An arginine at the end of a strand marks this site on a bacterial head-tail adaptor protein. It offers a partner a positive charge, a long side chain to lie against and hydrogen bonds, on a surface that also bears further arginines and a hydrophobic helical patch.

The target sequence is: MAILANRRNALMKIGKLRHRVTVQESTRVNDSMGGGREEWSDLFSAWTNVKPIKGERRYEAMQVKGGITHEIEMRYRPGITVHHRIVYDGRIFEIVNVYPDEIKTMLTIECSEVV

The starting design, an 82-residue minibinder, is: DNEDELSKEEEMLVKILVPKFKRLFKKYDGEDLPENELILAALAMIAGMDEDAARAFDMSPEAFKEAKKMVKEAKKKVKKMQ

This is the structural model for those sequences.
Amino acid sequence: MAILANRRNALMKIGKLRHRVTVQESTRVNDSMGGGREEWSDLFSAWTNVKPIKGERRYEAMQVKGGITHEIEMRYRPGITVHHRIVYDGRIFEIVNVYPDEIKTMLTIECSEVV
Amino acid sequence: DNEDELSKEEEMLVKILVPKFKRLFKKYDGEDLPENELILAALAMIAGMDEDAARAFDMSPEAFKEAKKMVKEAKKKVKKMQ
């Protein structure tokens, strides 16, 4: 009954999933001399809530390790790691932390936007 | 305080819709969604959050159209039972 115990909160979060993002993975593309570069390719796309960190939390986030600028919420999916990145509307977000909720319904992804 | 408890009407609607949504997602997406996801999808559409549910659960246009019919029919059925 865990979902029913948090029904109102879960519905509110679903209602905010209005930003279409693409999660990308890197692959190494080697040249003939052993020099390589990372190339990014699309892994999947999802509806999310891209939220800038505001108020007192922004102040703390900027003064603590990570330099986290945004939280991105989405429905739970396995396999997202800090080695992926998120692209939204031409903006690039490096993943710092991935937090599934207790019942694996939602993910909260802490990100640093590349400027 | 149990603000997250289902009303009697919501409970009746979920009981009708969860089996229907299970077949819907299997038919259009090939997925066997767990019951808690089916309940959440149903509750969202019961609350009138149709577009939000369609996005959150990646419903195809065909699945979304059918889901809306299922919800409309379920609401009509429950109204007659009262």

All structures and effects described here come from computation, and none from experiment.

That arginine, the target's Arg75, initially forms a salt bridge with binder Glu37 and hydrogen-bonds to the backbone of binder Ala56. Other binder carboxylates pair with the target's Arg7, Arg8, Arg18 and Arg20, while binder Leu40 and Met49 cover target Ile14 and Leu11, respectively. Each round mutates the running best, which at the outset is the starting design.

Round 1 combines D4I, E37W and R55M, and predicted target engagement is reduced. Binder Ile4 loses the aspartate's hydrogen bonds to the backbone of target Asn6 and Arg7, and Met55 loses the bond to target Leu17. Trp37 exchanges the salt bridge for packing against the target's Arg75, Tyr76 and Thr105. The polar losses may outweigh that packing, though no single mutation can be blamed.

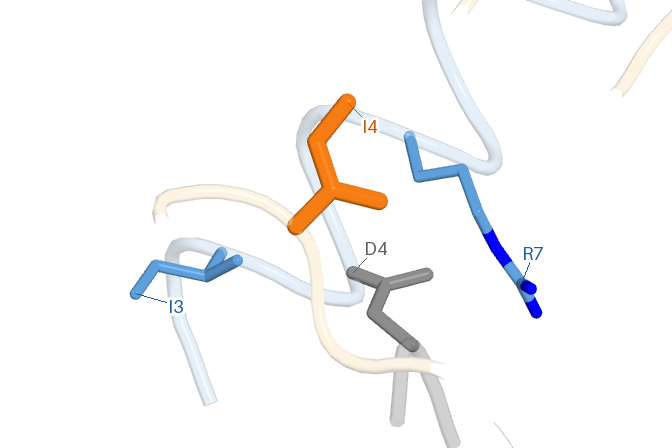
D4I near target Ile3 and Arg7, with the old binder laid onto the new pose, the old side chain gray, the new one orange and target residues blue. Each close-up shows one of several predicted models, with close polar atoms joined by dashes; the discussion ignores those that don't recur across predictions.

Round 2 tries V14L in the first helix, and modelled affinity is similar to that of the running best. The valine has no steady contact, and the longer leucine only grazes target Leu4, apparently too little to matter. The mutation is not kept.

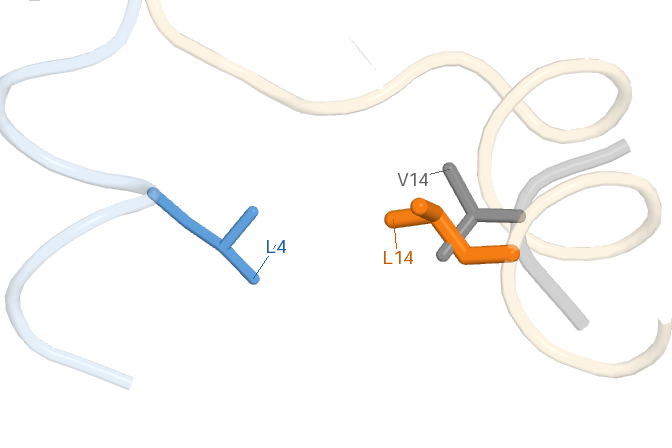
V14L beside target Leu4.

Round 3 introduces M49R, which is predicted to bind more loosely than the running best. Like the methionine, the arginine in this binder loop rests against target Leu11, and it adds a hydrogen bond to that residue's backbone. These contacts do not explain the decline.

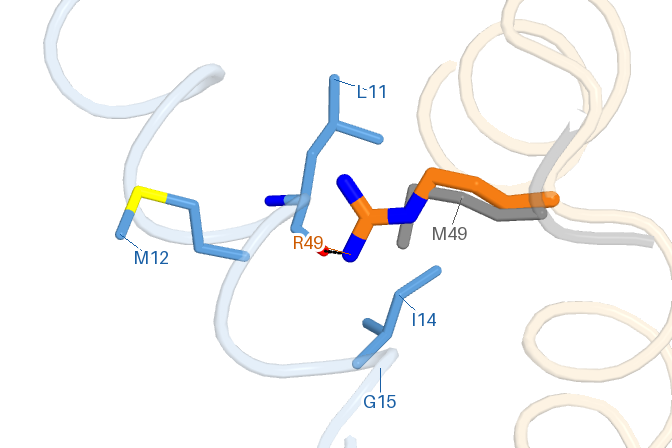
M49R with target Leu11, Met12, Ile14 and Gly15.

In round 4, the variant with E5D, E10W and D58I is set against the running best, and its computed binding is far inferior. It cannot be placed reliably on the target. Binder Glu5 only brushed target Arg7, but Glu10 and Asp58 formed salt bridges with the target's Arg7 and Arg20, so removing their charges is a plausible cause.

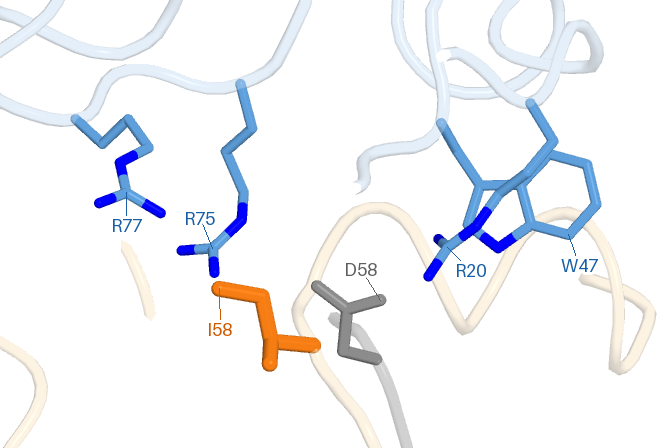
D58I with target Arg20, Trp47, Arg75 and Arg77.

Round 5 brings E5V, A44E and A56L, and predicted affinity worsens sharply. Again no dependable complex emerges. Binder Ala44 lay at the edge of target Leu11, and the Ala56 backbone bonded to target Arg75. A charge beside a hydrophobic residue, or added bulk where the chains approach closely, could each be responsible.

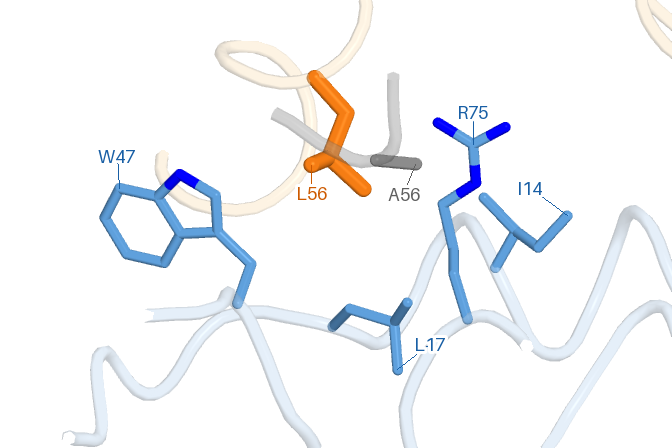
A56L with target Ile14, Leu17, Trp47 and Arg75.

Round 6 makes R55Q in the third helix, which, per the model, probably impairs recognition. Glutamine keeps the hydrogen bond to the target's Leu17 backbone and the contact with Trp47, but no longer lies against target Arg18. The binder's arginine therefore seems to gain more from that packing than it pays for sitting near a like charge.

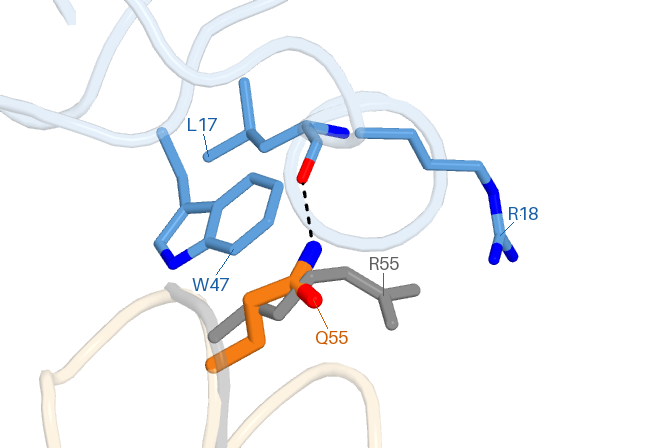
R55Q with target Leu17, Arg18 and Trp47.

Round 7 joins D1N, V14L and P34N, and predicted engagement is greatly improved. Where binder Pro34 had no steady contact, Asn34 hydrogen-bonds to the backbone of target Lys104, something a proline side chain cannot do. Binder Asp52 also gains contact with target Ile14. Positions 1 and 14 make no lasting contact, and V14L alone changed little, so P34N is the likeliest contributor, although it is not isolated. All three mutations enter the running best.

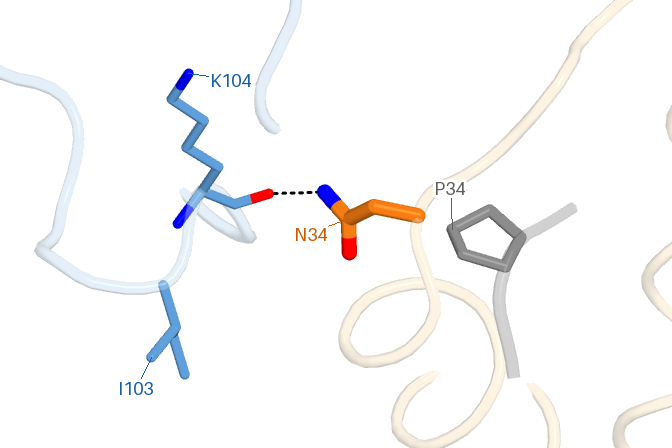
P34N beside target Ile103 and Lys104.

Round 8 repeats M49R on this new background, and modelled affinity is similar to that of the running best. Binder Arg49 again keeps the packing with target Leu11 and bonds to its backbone. The same local contacts accompanied a decline in round 3, so the cost seems to depend on context. Methionine stays.

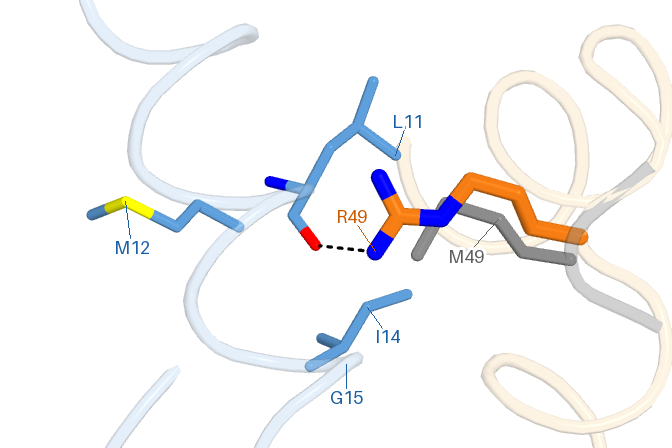
M49R among target Leu11, Met12, Ile14 and Gly15.

Round 9 applies D52E, R55P and D58Q, and binding is predicted to be far looser. No trustworthy arrangement of the chains results. Binder Asp52 paired with target Arg18, Arg55 lay against target Trp47, and Asp58 bridged the target's Arg20 and Arg77. Glutamine removes a charge, glutamate displaces one and proline may distort the third helix, but their shares cannot be separated.

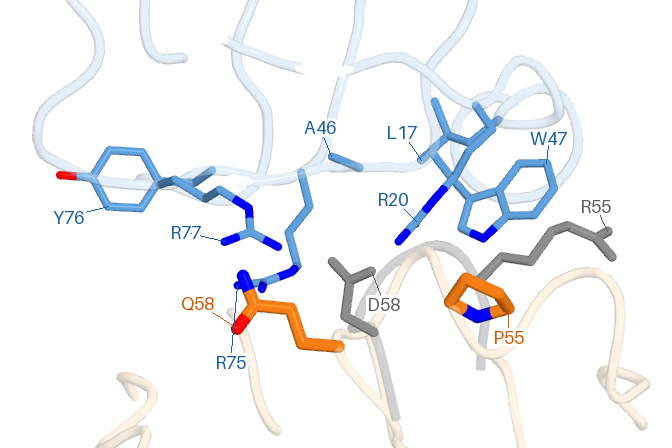
D58Q and R55P, with the variant laid onto the earlier design's pose, near target Arg20, Trp47, Arg75 and Arg77.

In round 10, D58Y is compared with the running best, and its computed binding proves far inferior. This one loop mutation leaves the binder without a well-defined placement. Tyrosine is bulky and neutral, so it presumably cannot replace a compact carboxylate paired with the target's Arg20 and Arg77.

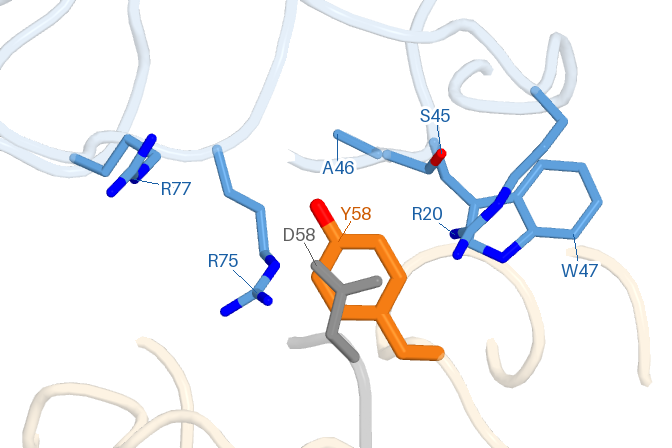
D58Y with target Arg20, Trp47, Arg75 and Arg77.

Round 11 brings N36S, L40I and R55K, and expected affinity falls steeply. Binder Ser36 keeps target Ile103 but loses Ile3, Ile40 leaves target Ile14 while reaching Arg7 and Thr105, and Lys55 still meets target Trp47. Binder Glu3 also lets go of target Arg7 and Arg8. Poorer cover of the hydrophobic patch and the lost salt bridge may both contribute.

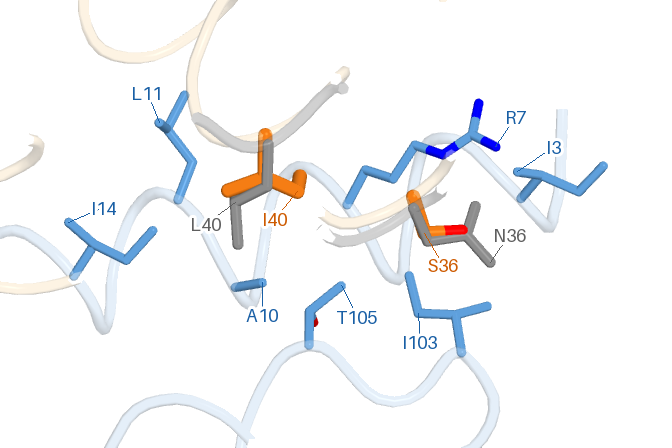
L40I and N36S with target Ile3, Arg7, Ala10, Ile14, Ile103 and Thr105.

Round 12 makes A53Y in the third helix, which, per the model, severely impairs recognition. The alanine only skimmed target Ile14, whereas tyrosine lies against the target's Leu11, Ile14 and Gly15 and bonds to the Leu11 backbone. Yet binder Asp52 and Ala56 both lose contact with Ile14, suggesting that the ring props its neighbours away from the surface.

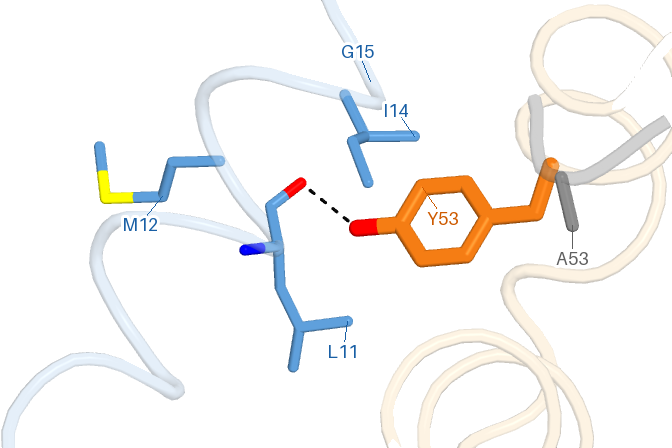
A53Y with target Leu11, Met12, Ile14 and Gly15.

Round 13 tests E37L in the second helix, and predicted engagement is improved. Leucine gives up the salt bridge to target Arg75, retains contact with Thr105 and adds packing against Tyr76. A moderate nonpolar side chain appears to suit this spot better than a carboxylate, which is costly to strip of water. Tryptophan reached these residues in round 1, but was bulkier and came with other mutations. E37L joins the running best.

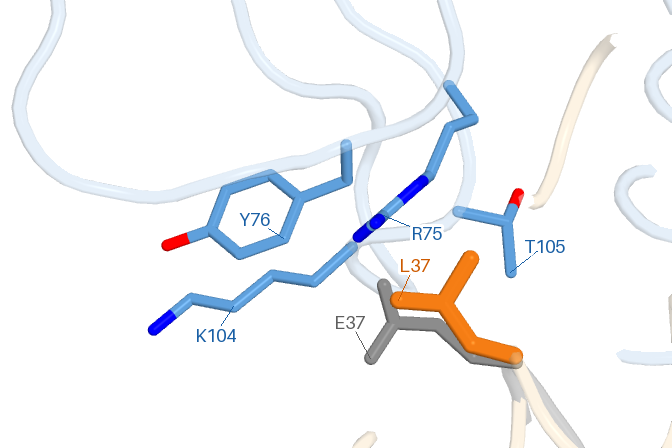
E37L with target Arg75, Tyr76, Lys104 and Thr105.

Round 14 tries A56E, and modelled affinity is far lower than that of the running best. Glutamate preserves the alanine's backbone bond to target Arg75 and contact with Ile14, and also reaches target Leu17, while binder Leu37 loses target Tyr76. The probable penalty is a charge lodged among hydrophobic side chains, however basic the wider surface.

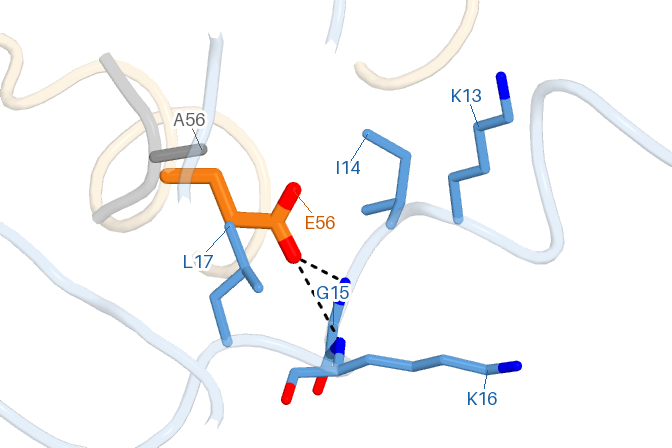
A56E with target Lys13, Ile14, Gly15, Lys16 and Leu17.

Round 15 combines N36I, I39E and M49I, and binding is expected to be far looser. Binder Ile36 replaces a hydrogen bond to the target's Ile103 backbone with packing, and Asn34 loses its bond to target Lys104. Ile49 scarcely reaches target Leu11, which methionine covered. Glu39 newly engages the target's Met1 and Ala2, apparently without making up for these losses.

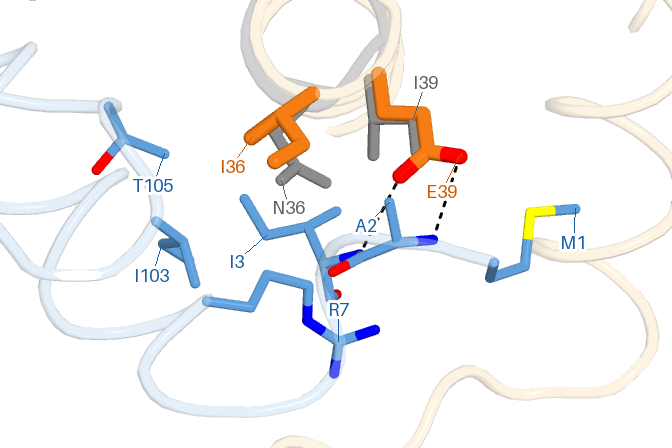
N36I and I39E with target Met1, Ala2, Ile3 and Ile103.

In round 16, L6V is set against the running best, and its computed binding is indistinguishable. In the binder's opening loop, leucine by now only brushes target Arg7, and valine makes no steady contact. Binder Glu3 loses its salt bridge to target Arg8, hinting that this pairing is dispensable. Leucine is retained.

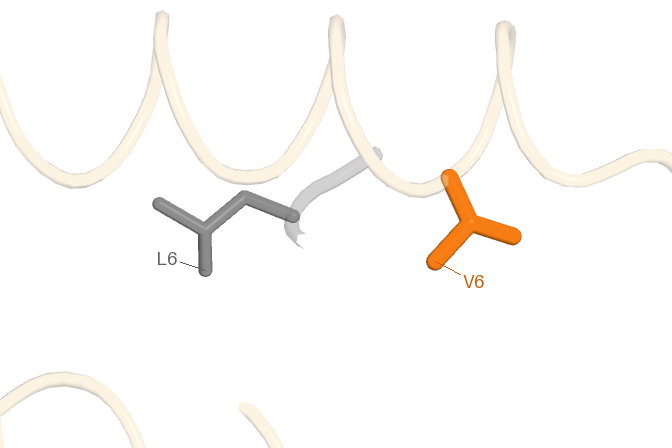
L6V, with the old binder laid onto the new pose and no target residue close enough to draw.

Round 17 introduces E31Q, and predicted affinity is maintained. This binder loop residue trades a salt bridge with target Arg75 for a hydrogen bond, and binder Phe57 gains contact with target Ile14. A neutral polar partner seems sufficient here, but the running best keeps glutamate.

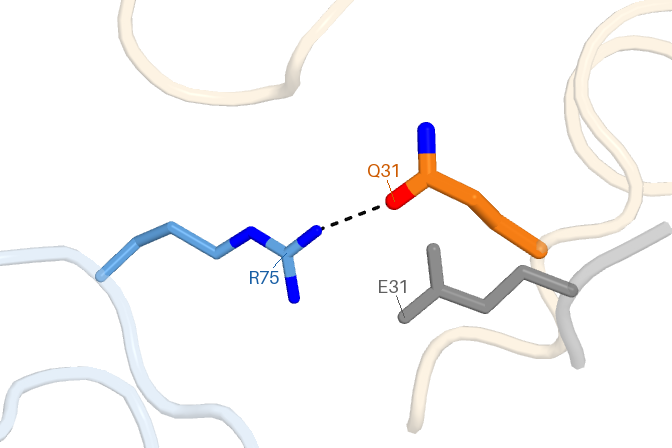
E31Q beside target Arg75.

Round 18 makes L6F, D52E and A56R, which together, per the model, greatly impair recognition. Binder Phe6 gains packing against target Leu4 and Arg7, but Glu52 loses all the aspartate's steady contacts, including the salt bridge to target Arg18. Arg56 bonds to the backbone of target Ile14 and Leu17 while bringing its charge close to Arg18. Replacing attraction with repulsion there is a likely cost.

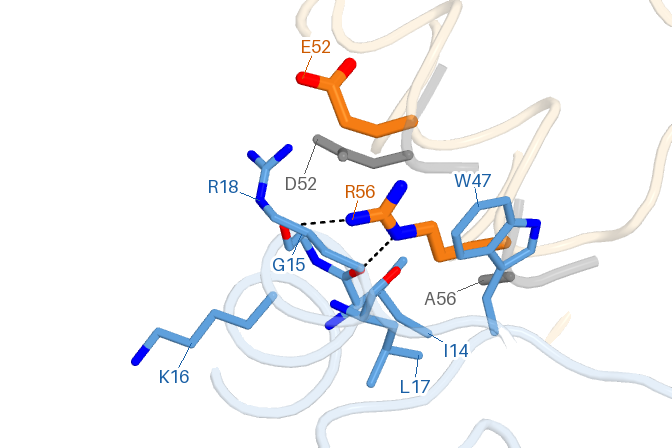
A56R and D52E with target Ile14, Gly15, Leu17, Arg18 and Trp47.

Round 19 applies N36L, L37E and D52E, and predicted engagement is greatly reduced. Binder Leu36 meets target Thr105, but the bonds from positions 34 and 36 to the target backbone disappear. Glu37 regains target Arg75 at the expense of the leucine's packing, reversing round 13. Glu52 touches target Gly15 and again misses Arg18, suggesting that length matters as well as charge, although D52E is never tested alone.

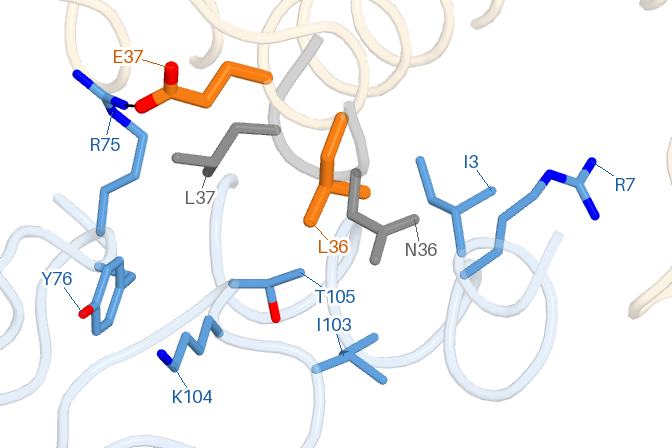
N36L and L37E with target Arg75, Tyr76, Ile103, Lys104 and Thr105.

The best design overall comes from round 13 and carries D1N, V14L, P34N and E37L. Its interface is confidently modelled, and its predicted binding is far better than that of the starting design.

Its sequence is: NNEDELSKEEEMLLKILVPKFKRLFKKYDGEDLNENLLILAALAMIAGMDEDAARAFDMSPEAFKEAKKMVKEAKKKVKKMQ

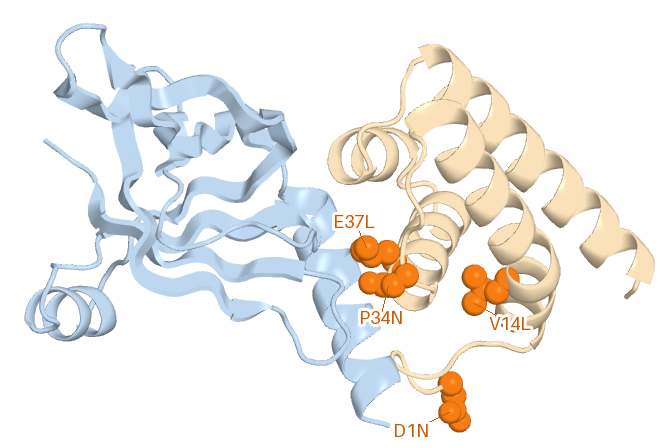
The whole final complex, with the target pale blue, the binder pale orange and side chains that differ from the start as orange spheres.

Against this target, the predictions favor short carboxylates placed precisely at the arginines. Binder Asp58, which pairs with the target's Arg20, Arg75 and Arg77, has the clearest support, while the case for Asp52 at target Arg18 rests on combined mutations. Target Arg75 accepts either glutamate or glutamine at binder position 31, and position 37 does better with leucine against target Tyr76 and Thr105 than with another salt bridge. Arginine is preferred to glutamine at position 55, alongside target Arg18 and Trp47.

The favored design also uses Asn34 and Asn36 to hydrogen-bond to the backbone of target Lys104 and Ile103, and Leu40 and Met49 to cover the hydrophobic patch around target Leu11, though most of these choices are tested only in combination. Binder positions 53 and 56, close to target Ile14, fare best as alanine. The predictions argue against bulk at 53, charge at 56 and loss of the carboxylate at 58, and against assuming that a side chain that adds contacts will strengthen binding.